# Mutating a minibinder against a CHY-type domain-containing protein

The target was a CHY-type domain-containing protein from Debaryomycetaceae.

Target sequence: MTKSEFQIQKISPNISLIGQLVDNHTRCTHYHTKLDIIAIKFKCCNNYYPCFKCHQESTNHEPDRFDKNDNTTKAVLCGNCVNELTVTEYLNCGYTCTYCGGQFNPGCSLHYEIYFNN

Starting binder: SWIRRMLRYAIDRPDDGLWMSRFAIRRGASRSDLEAIREYLRRLRRAGKSPKEADRVYRMVEAALRRLN

Folding the sequences together gives this model.
């Protein structure tokens, strides 16, 4: 059994993904089903994490989240095509990436209050 | 605090709530946060949503509270 360590993947010069990553499609040791292909940007550090557990494990600060009504800030990363969505674009997408058609996990809706403020 | 807010939403996801509770305890949660975790665990039990692992986490939070006295 291999001990997991946090990784930093630079997706582009301005996009870093941090977590216990298990592939190149934003899956992590905590959530790695076929549909677990998003990462969330946290306002407190402006980095993407596959999930809130990855954020808490890799940081020593309290999370600050973007507003659930934010329609200008790119804060969700599609792990399938690496395009970014705003918070409202993601929340209104019907669990389907608007750029590539990749299917997102509908179960993430139970975490919306954890990932987005309000 | 932030942990208190998140545990409110974890009633329907007890596996995530237990994860957050264990993580906070391991990181040396304050008395206030430990009390919030204990209340979360009591709410899970009252709601009939308490998984088998919750009893162990409850004992962890109780032990942590004792160490702060």
């Amino acid at each position: 059994m291999t001990k997991s360590e946090f990784q930093i993947q630079k997706i582009s010069p301005n996009i870093s993904l941090i977590g216990q990553l298990v592939d190149n499609h934003t899956r992590c040791t905590h959530y790695h089903t076929k549909l677990d292909i998003i990462a969330i940007k946290f306002k407190c550090c402006n980095n993407y994490y596959p999930c809130f557990k990855c954020h808490q494990e890799s940081t020593n600060h309290e999370p600050d989240r973007f507003d659930k009504n934010d329609n200008t800030t790119k804060a969700v990363l599609c792990g399938n095509c690496v395009n970014e969505l705003t918070v409202t674009e993601y929340l209104n997408c019907g669990y389907t990436c608007t750029y590539c058609g990749g299917q997102f996990n509908p179960g993430c809706s139970l975490h919306y209050e954890i990932y987005f403020n309000n | 605090s932030w942990i208190r807010r998140m545990l409110r939403y974890a009633i329907d996801r007890p596996d995530d709530g237990l994860w957050m509770s264990r993580f906070a305890i391991r990181r040396g949660a304050s008395r206030s946060d430990l009390e919030a975790i204990r209340e979360y665990l009591r709410r899970l039990r009252r709601a009939g949503k308490s998984p088998k692992e919750a009893d162990r986490v409850y004992r962890m939070v109780e032990a942590a509270l004792r160490r702060l006295n």

All structures and binding effects described here were predicted by computation, not measured.

## 1. R5D, Y9K, D12M

Carrying R5D, Y9K and D12M, the binder was predicted to bind more strongly than the starting design. In helix 1, R5D removed a positive charge near target R65, while Y9K replaced packing against target E113 with a salt bridge. In the following loop, M12 brushed target L110 and I114, where aspartate had made no lasting contact. Better charge matching plausibly helped, although no mutation was tested alone. This variant became the working design.

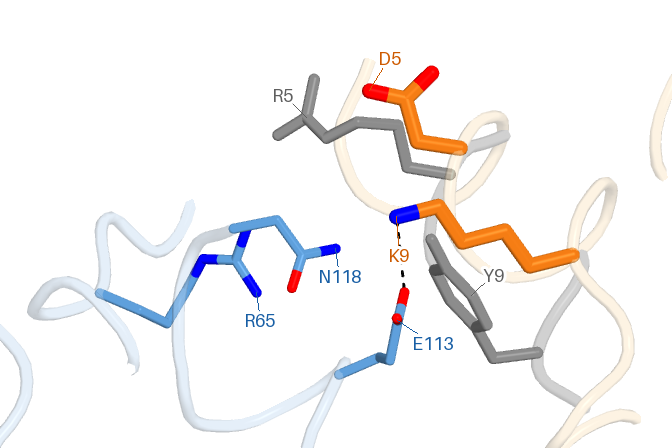
Y9K and R5D near target R65 and E113, with old side chains gray, new ones orange and target residues blue. In every panel, a dashed line is a polar contact in that particular model; only those that persist from model to model count as bonds in the text.

## 2. M6L, K9Y, W19F

The M6L, K9Y and W19F changes seemed to hurt predicted binding badly. The variant could not be placed reliably on the target, leaving only the old contacts to interpret. M6 had rested on target I114, K9 had paired with E113, and W19 in helix 2 had covered target F52, K53, Q56 and E57. Losing the charge or shrinking the ring could each have mattered.

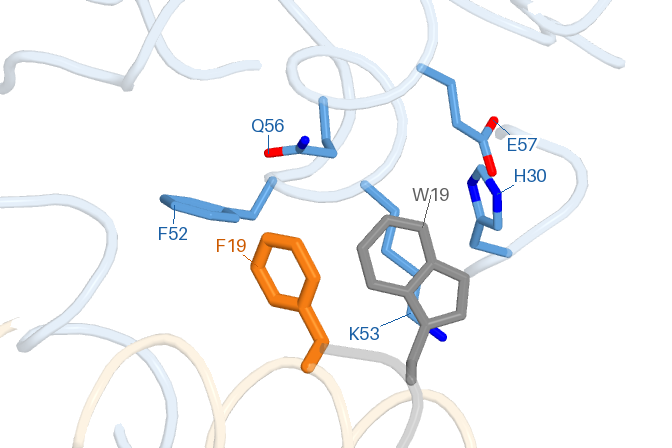
W19F beside target F52, K53, Q56 and E57.

## 3. K9R, M12F, F23Y

Together, K9R, M12F and F23Y made the modelled binding much worse, with no dependable binding geometry. Arginine kept the charge facing target E113, and tyrosine kept the helix 2 ring that had lain against target Q56 and E57. All three side chains grew, however, so crowding was one possible cause.

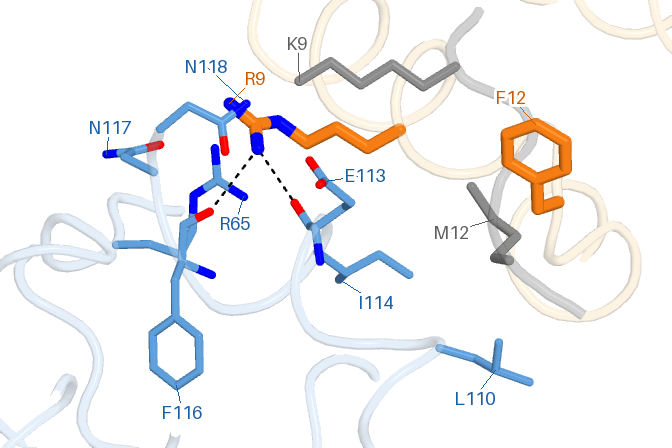
K9R and M12F with target L110, E113 and I114.

## 4. S1T, M6L, R13S

With S1T, M6L and R13S, predicted binding deteriorated relative to the working design. The binder's first residue still only grazed target E62. L6 leaned on target F52 instead of I114, and S13 traded arginine's packing on target L110 for glancing contacts with L110 and I114. These losses may have outweighed a new contact between binder W2 and target E62.

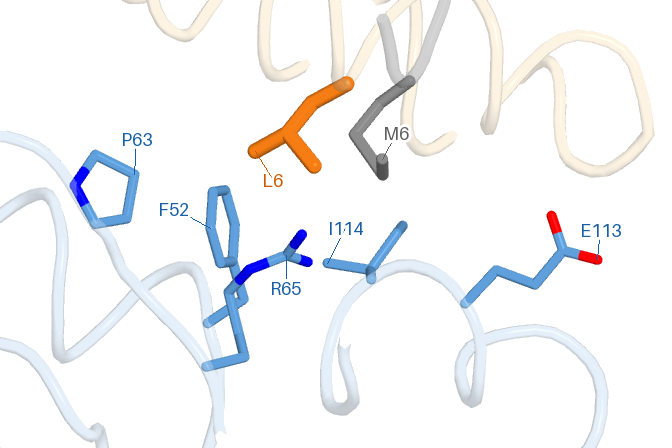
M6L near target F52 and I114.

## 5. W19V

W19V alone sharply diminished the expected affinity, and no credible complex emerged. A small, branched valine presumably could not replace the broad indole surface lying across target F52, K53, Q56 and E57.

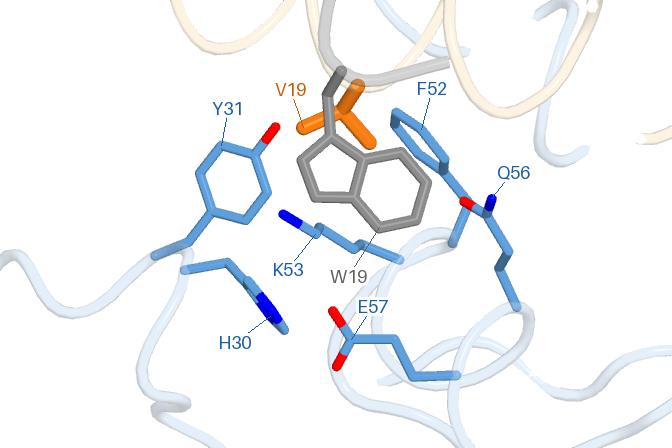
W19V facing target F52, K53, Q56 and E57.

## 6. R13P

The complex bearing R13P was predicted to be tighter than that of the working design. Proline kept the loop against target L110 and added packing on H111, while binder W2 gained contact with target E62. Its ring may have both suited this patch and stiffened the loop. R13P was carried forward.

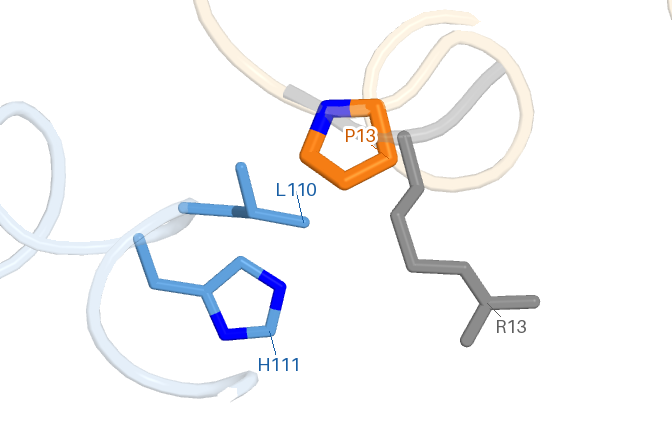
R13P beside target L110 and H111.

## 7. M6P, I11V, D16V

Carrying M6P, I11V and D16V, the binder was computed to be far weaker and had no reliable placement. D16 in helix 2 had hydrogen-bonded to target Y31 and H111, packed against F52 and formed a salt bridge with K53. Valine could supply none of those polar interactions. Proline may also have disrupted helix 1, and I11V shortened a loop side chain resting on target E113.

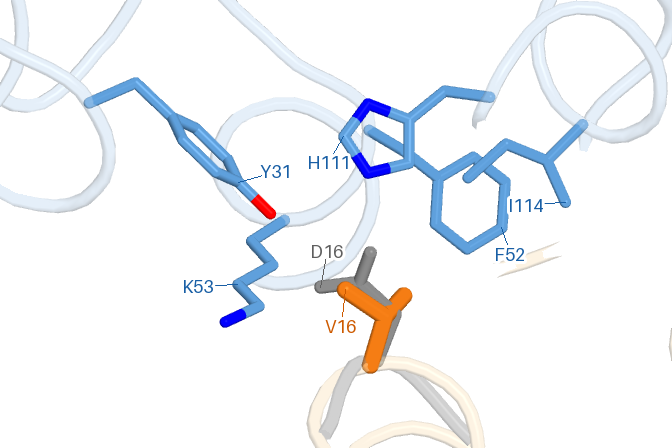
D16V among target Y31, F52, K53 and H111.

## 8. W19E

The W19E change appeared to do severe harm, leaving no convincing predicted complex. Glutamate removed the aromatic surface and would have put negative charge near target E57. Since neutral valine had also fared badly, lost packing was the simplest shared explanation.

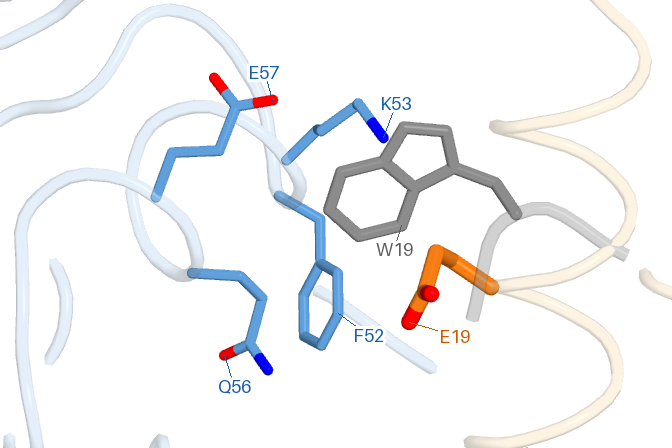
W19E with target F52, K53, Q56 and E57.

## 9. D16Y, W19Y

D16Y and W19Y made the binder much worse in the prediction, and its position on the target was uncertain. Y16 put a bulky neutral ring where a carboxylate had met target Y31, K53 and H111, while Y19 offered less surface than tryptophan. Either might have been enough.

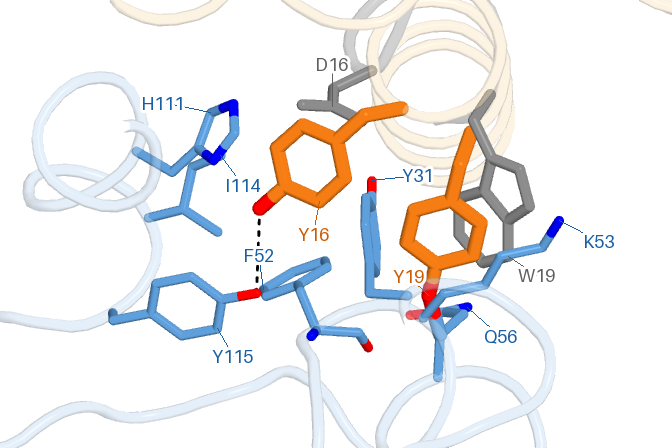
D16Y and W19Y near target Y31, F52, K53, Q56 and H111.

## 10. I11Q, M20Q

With I11Q and M20Q, computed binding deteriorated steeply. Q11 only skimmed target L110 and E113, whereas isoleucine had packed against E113. In helix 2, Q20 stayed on target F52 and gained a hydrogen bond to Q56, but lost I114. The new bond apparently did not repay the loss of hydrophobic packing.

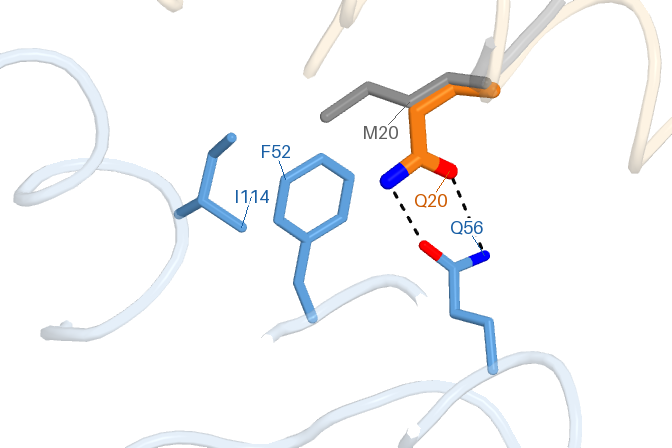
M20Q beside target F52, Q56 and I114.

## 11. M6I, D16S

After M6I and D16S, predicted affinity was greatly diminished, with no trustworthy arrangement of the chains. Position 6, previously against target I114, stayed hydrophobic. Serine, though able to hydrogen-bond, lacked aspartate's reach and the charge to pair with target K53, making it a plausible but unproven cause.

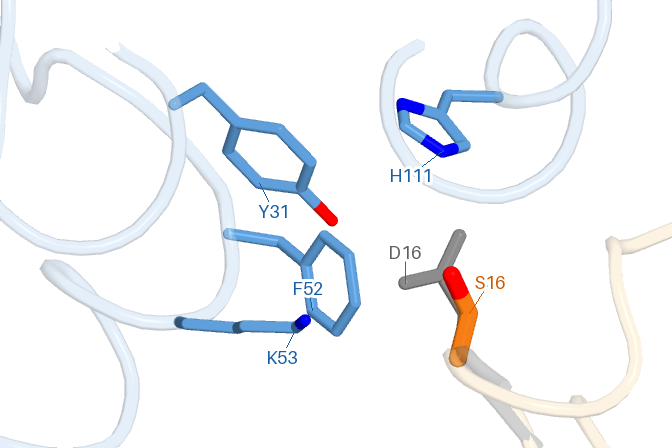
D16S, overlaid on the working design's pose, with target Y31, F52, K53 and H111.

## 12. M6I, P13M

The complex bearing M6I and P13M was expected to be looser than that of the working design. Both positions kept their partners, with I6 adding target F52 and M13 adding target I114. Packing against target E113 passed from binder I11 to K9. These contacts did not explain the decline; losing proline's rigidity might have.

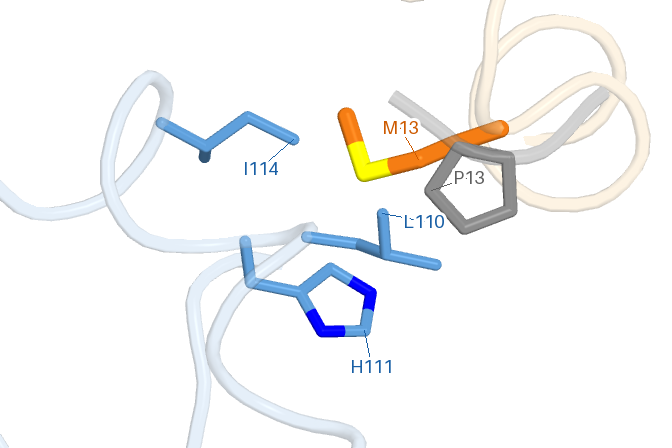
P13M near target L110, H111 and I114.

## 13. P13S, D16A, W19P

Carrying P13S, D16A and W19P, the binder was predicted to be much weaker and found no well-defined docking. The mutations removed the loop proline, the carboxylate serving target Y31, K53 and H111, and the indole all at once. A proline within helix 2 probably compounded the damage.

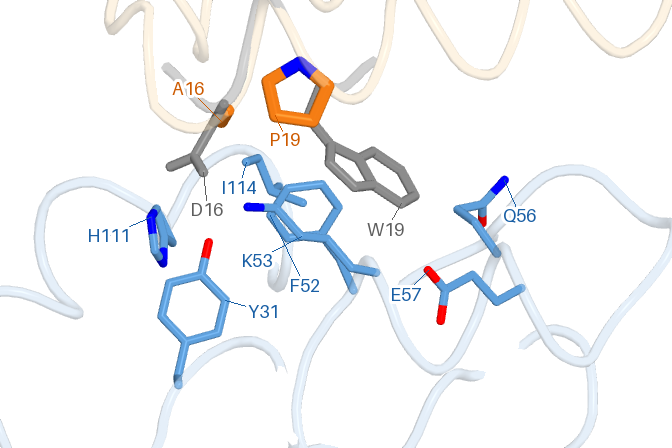
D16A and W19P, overlaid on the working design's pose, with target Y31, K53, Q56 and H111.

## 14. M6H, M12W, R27H

The M6H, M12W and R27H changes seemed very damaging to modelled binding, and no reliable interface remained. Both methionines had lain against target I114, which may have suited flexible nonpolar chains better than rigid rings. R27 in helix 2 had hydrogen-bonded to the backbone of target Q56 and T59, a long reach for histidine.

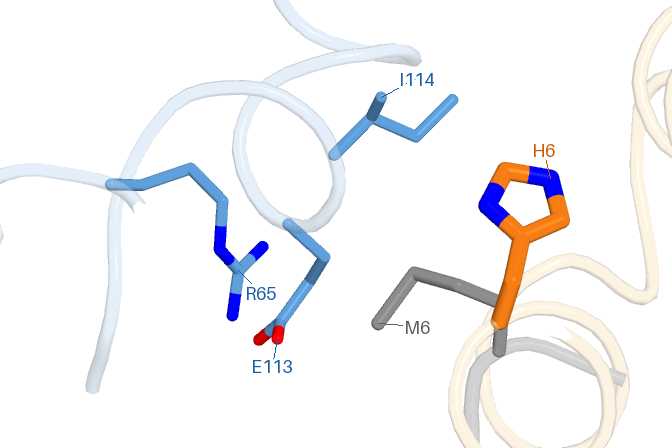
M6H, overlaid on the working design's pose, near target R65, E113 and I114.

## 15. M20V, F23Q

M20V and F23Q made predicted binding worse. V20 lost target I114 and scarcely reached F52, while Q23 kept only light contact with target Q56 and E57. Thinner packing along helix 2 was the likely cost.

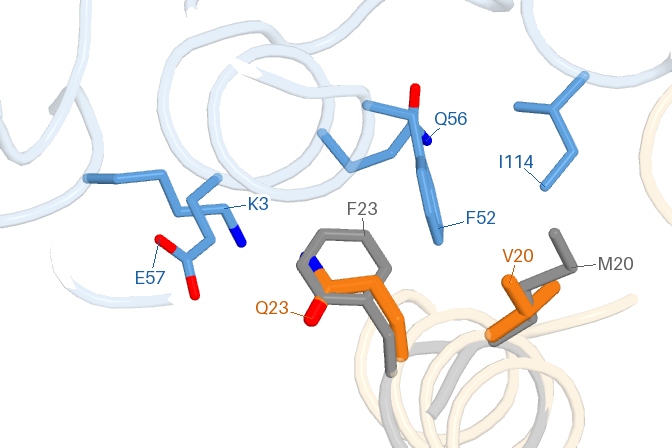
F23Q and M20V facing target F52, Q56, E57 and I114.

## 16. S1E, M20L, F23I

With S1E, M20L and F23I, modelled binding fell far below that of the working design. L20 held target F52 but not I114, and I23 made no persistent contact where phenylalanine had covered target Q56 and E57. A backbone hydrogen bond from binder E1 to target E62, and packing of binder R27 on target N60, evidently did not compensate.

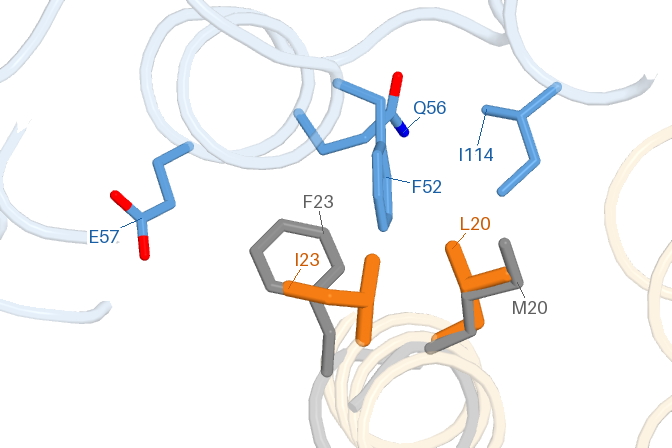
M20L and F23I with target F52, Q56, E57 and I114.

## 17. M6I, F23H

With M6I and F23H, predicted affinity improved greatly, and this variant became the working design. I6 stayed on target I114. H23 no longer packed on target E57, but kept a ring against Q56 and hydrogen-bonded to its backbone. Elsewhere, binder D5 formed a salt bridge with target R65, and binder W2 gained packing on R65 and a hydrogen bond to the I114 backbone. Binder W2, W19 and M20 lost packing on target E62, F52 and I114, respectively.

Histidine's combination of a flat ring and a polar group was an attractive explanation, but neither mutation was isolated, and the rearranged contacts of helix 1 may have mattered too.

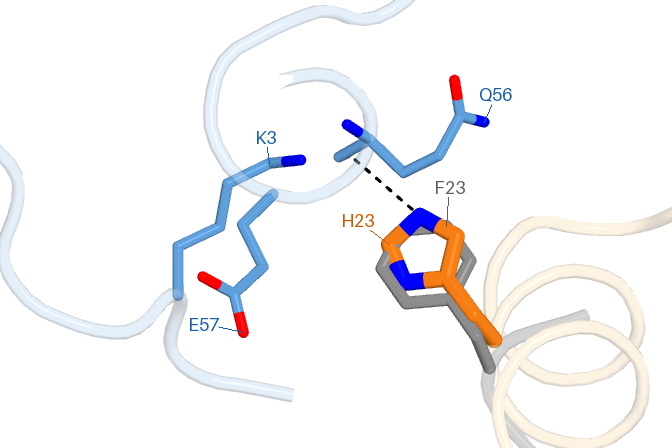
F23H beside target K3, Q56 and E57.

## What the predictions favored

The best design was variant 17, which carried R5D, M6I, Y9K, D12M, R13P and F23H. It was predicted to bind far better than the start, with a confidently modelled interface.

Final binder: SWIRDILRKAIMPPDDGLWMSRHAIRRGASRSDLEAIREYLRRLRRAGKSPKEADRVYRMVEAALRRLN

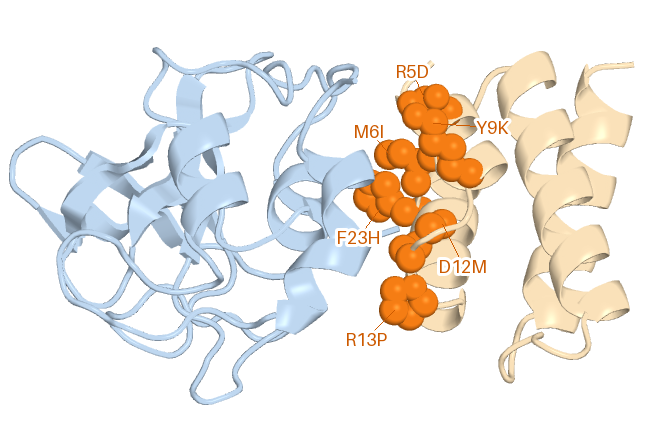
The final complex, with the target pale blue, the binder pale orange and side chains that differ from the start as orange spheres.

On binder helix 2, the predictions favored tryptophan at 19, spread over target K53, Q56 and E57, and aspartate at 16, engaging target Y31, K53 and H111. Single mutations supported the tryptophan, whereas D16 was only ever changed in combination. The best design also placed methionine at 20 against target F52, with histidine at 23 and arginine at 27 bonding to the target backbone around Q56.

On helix 1, the favored charges complemented the target's: acidic at 5 opposite R65, and lysine at 9 opposite E113. Binder W2, never mutated, packed among target Q56, P63, R65 and I114. Nonpolar side chains at binder positions 6, 11 and 12 covered the target helix bearing L110, E113 and I114, and proline at 13 gave the only gain traced to a single mutation.

The predictions argued against shrinking the binder's W19, removing the charge of D16, putting proline inside either helix, or giving up the ring at 23. An added hydrogen bond accompanied improvement when the neighboring packing largely survived, but did not rescue variants that gave up too much of it.